# Substitutions in a helical minibinder modelled against ribosomal protein uL10

## The starting interface

The starting design was an 82-residue minibinder with two helices lying against large ribosomal subunit protein uL10 from Pelagibacter ubique.

Target sequence: MNKEQKKNYISEMETQFQNNEAVMVTHYQGLTMSQLDELRAQMREHGIKFTITKNRITKIALEKTKCKELSNLFTGATAVAFSNDAIISARILSKFAKTNESLKLLGGIMGNEVLDQAAVQNVANLPTLDEARANLVGILATPASKLVSILLARSEKMSSLSPENS

Starting binder sequence: SREELERRERRLRMMIAYNLFHIFPFIQEIQELIERIEGGDDDDDEIEELEEKLRELEAYRREFRRLERELDRVERRIARSQ

This is the structural model for those sequences.
């Protein structure tokens, strides 16, 4: 890349790191061109920008952004997913990695939360926002229902242990 | 403006995702505690712990519902601006 191309790359990457709520960092070494094109198509379908990165100049772009904590992840063949839905992007990457073992999830950022590799997997396992809006009331009510059942069973047990009172 | 509503929608969606990220491990803790209580003796200390965790979960539920209602209002305004 010439000097002007490097400057344009840095500016574009700064904009992407600043303007997106979720950033996921991956290693893609060992993926075939067909596999990489398939991943790009899935990302595009959900409005996620998936970009192969140049480590040295990407690290320069990171310094003025909230994503500077990710600098150490940019070694080897790296690519970044920029999105405003961390759950969907993490889920797509996690599913793709299960069938294409050359893709590795390294970490990321969700809002202001820095995510290590394990945390990205946890995000991928969360319900989507649409699923959560449909189901969360039920999910949150189940533990309270169990407490009521436990207390009722305890009360019935105490009553059966005191037959002399009748 | 429509642009301001769309920025607010994106922020609300991320706030909800952030809350889910913290809520779900907490729900798993509660589930494990329930399993211990159901599988063992009735221990007053474990029941008290469960009650406290359920009060905390209710606070998370209220915050989720607040954010979800606000997101619903923003989405409806965006739909009307078409």
């Amino acid at each position: 890349m010439n000097k002007e191309q490097k400057k344009n790359y840095i500016s574009e990457m700064e904009t992407q790191f600043q303007n997106n709520e979720a950033v996921m960092v991956t290693h893609y070494q060992g993926l075939t061109m067909s596999q990489l094109d398939e991943l790009r198509a899935q990302m595009r379908e959900h409005g996620i920008k998936f970009t192969i990165t140049k480590n040295r100049i990407t690290k320069i772009a990171l310094e003025k952004t909230k994503c500077k904590e990710l600098s150490n992840l940019f070694t080897g063949a790296t690519a970044v997913a920029f999105s405003n839905d961390a759950i969907i992007s993490a889920r797509i990457l996690s599913k793709f990695a299960k069938t294409n073992e050359s893709l590795k999830l390294l970490g990321g950022i969700m809002g202001n939360e820095v995510l290590d590799q394990a945390a990205v997997q946890n995000v991928a396992n969360l319900p989507t926002l649409d699923e959560a809006r449909a189901n969360l009331v039920g999910i949150l009510a189940t533990p309270a229902s169990k407490l009521v059942s436990i207390l009722l069973a305890r009360s019935e047990k105490m009553s059966s242990l005191s037959p002399e009172n009748s | 403006s429509r642009e301001e509503l769309e920025r607010r929608e994106r922020r609300l969606r991320m706030m909800i995702a952030y809350n889910l990220f913290h809520i779900f491990p907490f729900i798993q803790e509660i589930q494990e505690l329930i399993e211990r209580i159901e599988g063992g003796d009735d221990d007053d200390d474990e029941i008290e712990e469960l009650e406290e965790k359920l009060r905390e979960l209710e606070a998370y539920r209220r915050e989720f519902r607040r954010l979800e209602r606000e997101l619903d209002r923003v989405e409806r305004r965006i739909a009307r601006s078409q």

On binder helix 1, Met14, Tyr18 and Phe21 covered a patch around target Met110 and Glu113, while Leu20, Phe24 and Ile27 followed a largely nonpolar stretch from target Leu126 to Leu140. Near the turn between the helices, binder isoleucines and leucines met target Pro143, Leu147 and Ile150. Helix 2 ran back along the target and surrounded its Arg133 with binder Glu68, Leu71, Asp72 and Glu75.

All structures and outcomes described here were computed from models of the interface, and none was measured. Each step was made on the best design so far and compared with it.

## The surface from target Gly138 to Ile150

Step 1 introduced Ile27Lys, which was predicted to tighten the binder's hold on the target. In helix 1, Ile27 had rested against target Leu140, whereas the lysine only grazed target Gly138, Ile139 and Ala141. Binder Arg61 gained a hydrogen bond to the backbone of target Leu140, and binder Phe64 and Glu68 made new contacts, although some packing was lost elsewhere. Later models showed Lys27 hydrogen bonding to the target backbone, suggesting that a long side chain with a donor at its tip suited the carbonyls there. The substitution was carried forward.

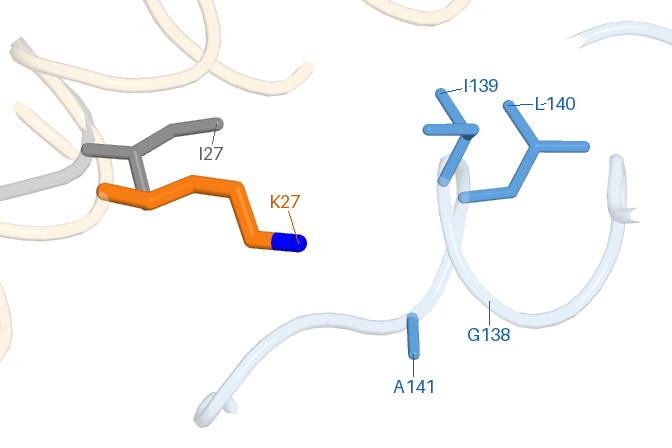
Ile27Lys beside target Gly138, Ile139, Leu140 and Ala141, with the old side chain in gray, the new one in orange and target residues in blue. In every panel, a dashed line is a polar contact in that particular model; the description keeps to bonds found in a majority of the models.

Step 2 tested the Ile37Ala mutant, in which predicted binding was preserved. Ile37, late in helix 1, had made only glancing contact with target Ile150, and the alanine sat against the same residue. The larger side chain apparently added little, and the design was left unchanged.

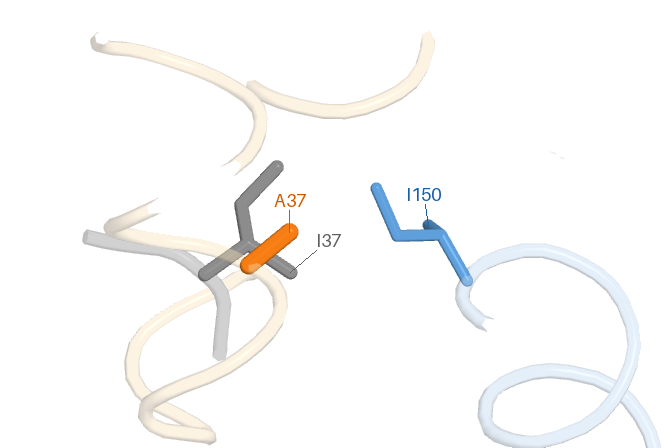
Ile37Ala beside target Ile150.

In step 3, the Arg61Gln variant looked, as modelled, like neither a better nor a worse binder than the best design so far. From helix 2, Arg61 had hydrogen bonded to target Thr142 and to the backbone of Ile139, Leu140 and Ala141. Glutamine kept the bonds to Ile139 and Ala141 and still lay against Leu140, but lost Thr142. A neutral amide thus seemed able to do the main work of the arginine. It was not adopted at this step.

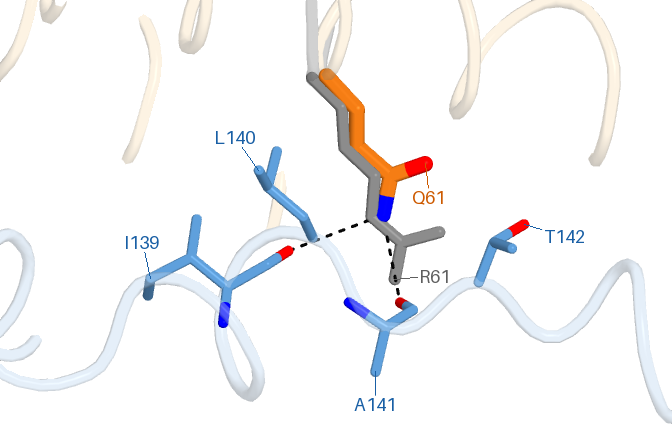
Arg61Gln with target Ile139, Leu140, Ala141 and Thr142.

## Around target Leu129, Ala132 and Arg133

Step 4, Ile16Met, seemed to enhance predicted affinity. Ile16 in helix 1 had contacted target Leu129, and methionine kept that contact while extending to target Arg133. Its longer, unbranched side chain probably allowed it to span both residues, outweighing the loss of a contact between binder Phe64 and target Ile139. Met16 was retained.

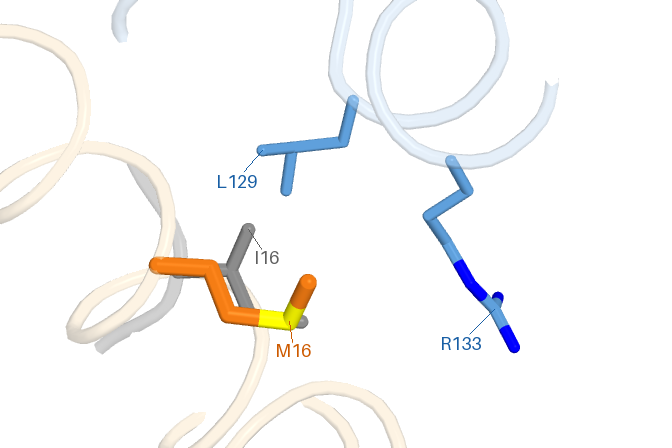
Ile16Met with target Leu129 and Arg133.

With Leu71Lys present in step 5, the binder's hold was expected to loosen greatly. Leu71 in helix 2 had lain against target Arg133, but the lysine found no stable partner on the target. Binder Met16 also lost Arg133, and binder Lys27 lost its hydrogen bond to the backbone of target Ile139. Replacing a nonpolar neighbour of the arginine with another positive charge probably both removed packing and introduced repulsion. New contacts elsewhere did not compensate, and Leu71 stayed.

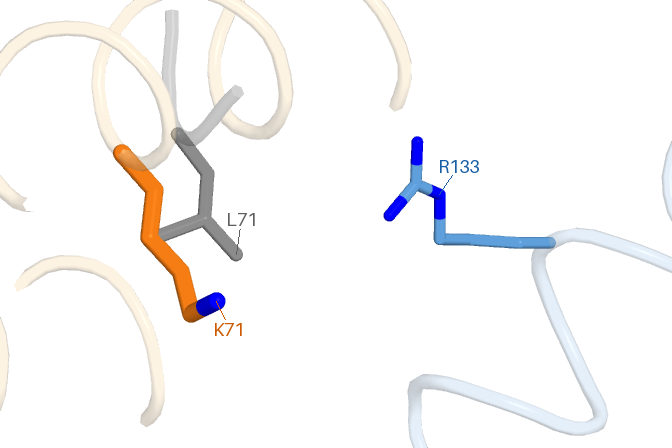
Leu71Lys near target Arg133.

The Leu20Val mutant of step 6 showed sharply diminished predicted binding. Leu20 in helix 1 had been seated against target Ala132. With valine, the binder could not be placed reliably on the target, so no new contacts could be described. Valine is shorter, branches closer to the backbone and is less favorable in a helix, so it may have failed to fill the space beside the small alanine. The leucine was kept.

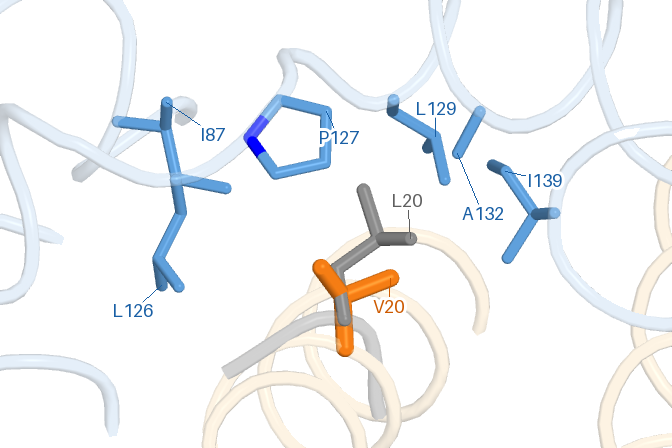
Leu20Val among target Ile87, Leu126, Pro127, Leu129, Ala132 and Ile139.

## Helix 1 at the Met110 patch and its neighbours

In step 7, the Tyr18Val variant was predicted to be a better binder than the best design so far. Tyr18 had leaned on target Glu113, whereas valine contacted target Met110. Binder Phe21 now reached Glu113, and binder Met14 reached target Ala86. A compact nonpolar side chain plausibly matched the methionine and gave its neighbours room to settle. Val18 was carried forward.

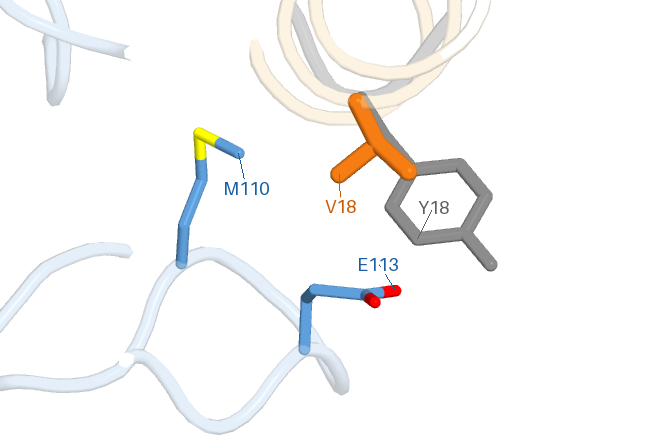
Tyr18Val with target Met110 and Glu113.

Step 8, Ala17Ser, appeared to leave computed affinity intact. Ala17 had sat against target Ile87, and serine made only light contact with target Ile87, Met110, Leu126 and Leu129. These nonpolar side chains offered a hydroxyl no obvious partner, though serine was evidently small enough to be tolerated. The design kept Ala17.

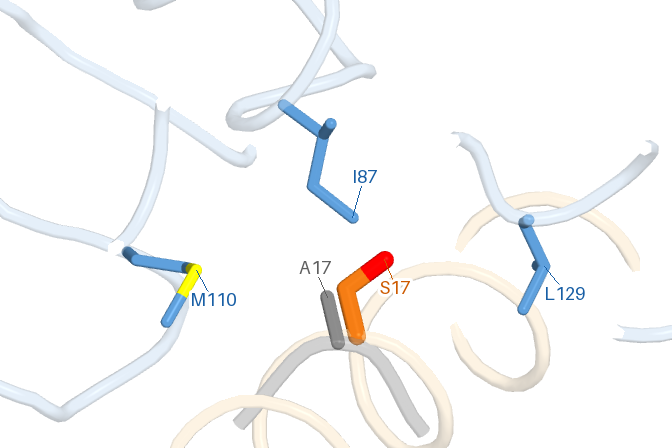
Ala17Ser with target Ile87, Met110 and Leu129.

Step 9 combined Leu20Gln+Phe21Met, and the modelled hold on the target loosened. Gln20 merely brushed target Leu126, Pro127 and Ala132, giving up the leucine's closer fit against Ala132. Met21 kept the phenylalanine's contacts with target Met110, Glu113, Leu115 and Val123 but missed Ala119. Binder Phe24 and Lys27 also lost their contacts with target Ile139. A polar amide in a nonpolar site and the removal of an aromatic ring could each have contributed, and the step did not separate them. Neither was retained.

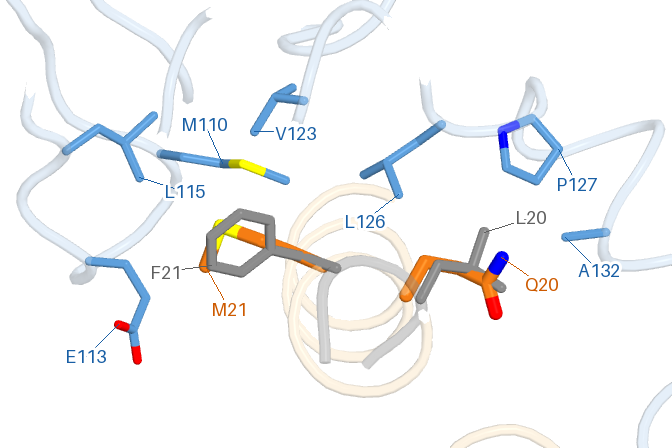
Leu20Gln+Phe21Met with target Met110, Glu113, Leu115, Val123, Leu126, Pro127 and Ala132.

## Charged residues near target Asp130 and Arg133

Step 10 examined the Arg13Ile+Glu68Gln mutant, for which predicted binding was diminished. In helix 1, Arg13 had contacted target Leu129 and formed a salt bridge with target Asp130, despite lying near the positive Arg133. Isoleucine kept only Leu129. In helix 2, Gln68 still touched target Arg133 but gave up the glutamate's salt bridge to it and the contact with target Leu136. Binder Asp72 gained a salt bridge to Arg133, yet the net loss of charge pairing may have been costly. Neither substitution could be singled out, and both were discarded.

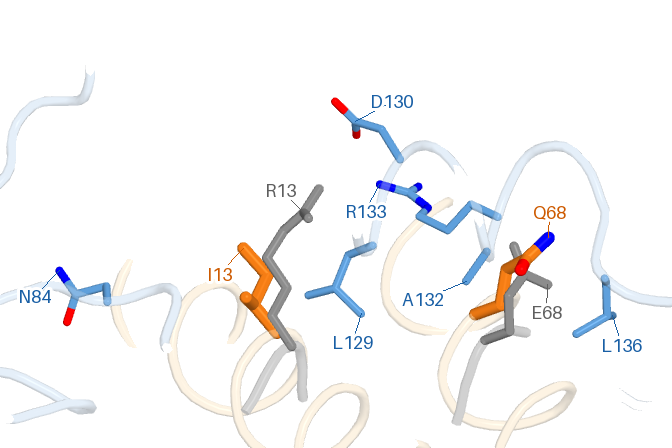
Arg13Ile+Glu68Gln with target Leu129, Asp130, Arg133 and Leu136.

## The patches at target Gly111 and Leu140

In step 11, the Met14Ile+Arg61Gln variant looked in the predictions like a better binder than the best design so far. Ile14 kept the methionine's contacts with target Glu21, Met110 and Gly111 but lost Ala22 and Ala86. Gln61 gave up the arginine's hydrogen bond to target Thr142, while extending backbone bonding from Leu140 alone to Ile139 and Ala141 as well. Nearby, binder Leu20 reached target Ile139, and binder Lys27 bonded to the backbone of target Gly138, suggesting a closer fit along this segment. Arg61Gln alone had made little difference in step 3, which hinted at a role for Ile14, but that test had used an earlier design. Both substitutions were carried forward.

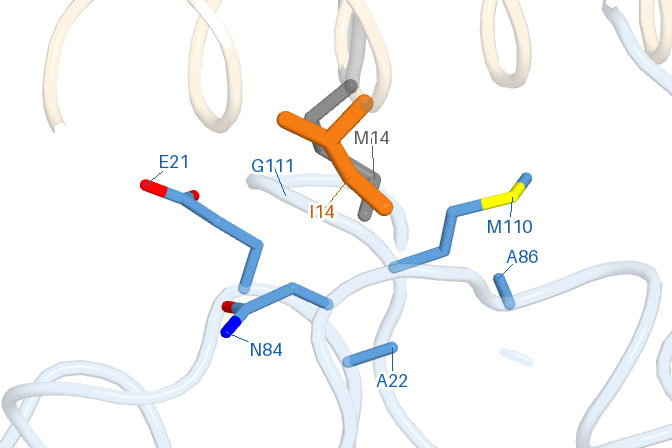
Met14Ile with target Glu21, Ala22, Ala86, Met110 and Gly111.

## The binder's turn and target Ile150 and Arg154

Step 12, Gln31Ala+Ile47Phe, seemed to leave predicted affinity where it was. Gln31 in helix 1 had only skimmed target Pro143, and alanine made no persistent contact. In helix 2, Phe47 kept the isoleucine's contact with target Arg154 and added target Ile150. The ring was accommodated, but the pair brought no net benefit and was not adopted.

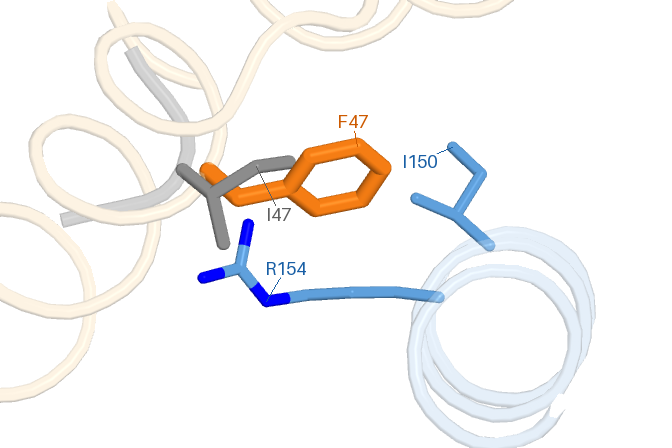
Ile47Phe with target Ile150 and Arg154.

## The site lined by target Leu115, Ala119 and Val123

With Phe21Tyr in place in step 13, the binder's grip was expected to hold. Tyrosine contacted target Met110, Glu113, Leu115, Ala119 and Val123, just as phenylalanine had. The shared ring presumably supplied the packing, and the added hydroxyl made no evident hydrogen bond to the target. Phe21 remained.

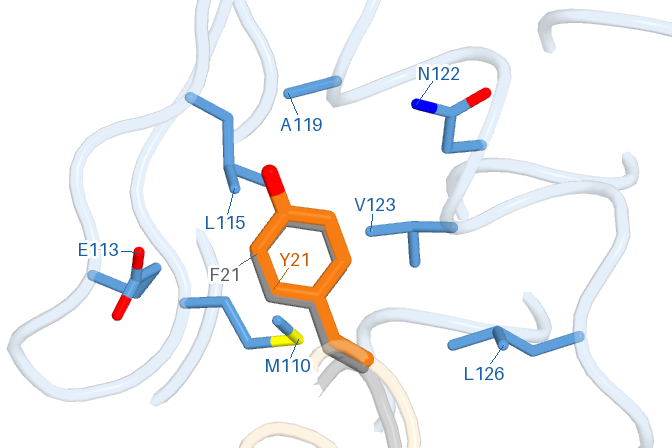
Phe21Tyr with target Met110, Glu113, Leu115, Ala119 and Val123.

## The connecting loop and the Arg133 site

In the Asp43Ser mutant of step 14, computed binding was preserved. Neither residue engaged the target consistently from this position in the binder's loop. Binder Ile34 and Ile37 lost contact with target Ile150, and binder Glu38 no longer lay against target Lys146, without apparent cost. The substitution was not kept.

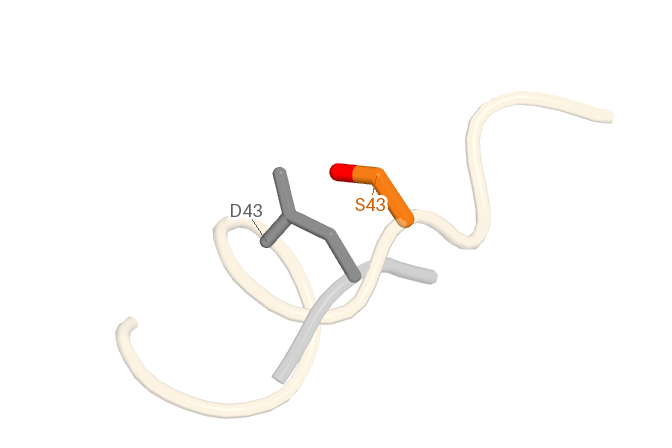
Asp43Ser, with no target residue close enough to be drawn.

In step 15, the Pro25Gly+Glu68Asn variant was modelled as a better binder than the best design so far. Neither residue at position 25 made lasting target contact, but removing a proline from within helix 1 may have let the helix adjust. Binder Leu20 gained contact with target Pro127, and binder Ile23 with target Ile139, while binder Ala17 left target Ile87. Asn68 replaced the salt bridge to target Arg133 with a hydrogen bond and lost target Leu136, and binder Asp72 formed a salt bridge to the arginine. The Glu68 salt bridge, also removed in step 10, was therefore apparently dispensable in this setting. Neither substitution could be credited alone, and both were retained.

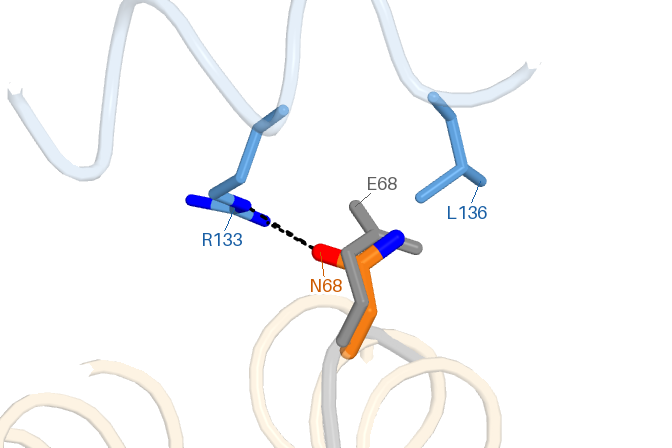
Glu68Asn with target Arg133 and Leu136.

## The resulting design and the target's preferences

The best design overall carried Met14Ile+Ile16Met+Tyr18Val+Pro25Gly+Ile27Lys+Arg61Gln+Glu68Asn. It was predicted to bind far better than the starting design, and its interface was modelled with confidence.

Final binder sequence: SREELERRERRLRIMMAVNLFHIFGFKQEIQELIERIEGGDDDDDEIEELEEKLRELEAYQREFRRLNRELDRVERRIARSQ

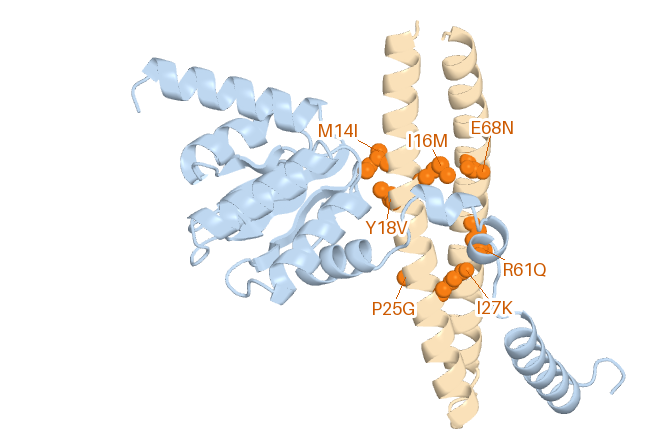
The whole final complex, with the target in pale blue, the binder in pale orange and side chains that differ from the start as orange spheres.

The predictions favored a nonpolar face on binder helix 1, with leucine at position 20 against target Ala132, methionine at 16 spanning target Leu129 and Arg133, and compact side chains at 14 and 18 against target Met110. Either phenylalanine or tyrosine served at 21. Along the target backbone from Gly138 to Ala141, they favored hydrogen-bond donors, namely lysine at binder position 27 and glutamine or arginine at 61. Target Arg133 was best accommodated by binder Leu71 with acidic residues at 72 and 75, while the asparagine at 68 and glycine at 25 were supported only as a pair. Substitutions near the binder's turn made little difference.

The predictions argued most strongly against valine at binder position 20 and lysine at 71. With less certainty about which substitution was responsible, they also disfavored making position 20 polar while removing the ring at 21, and removing the charges at 13 and 68 together.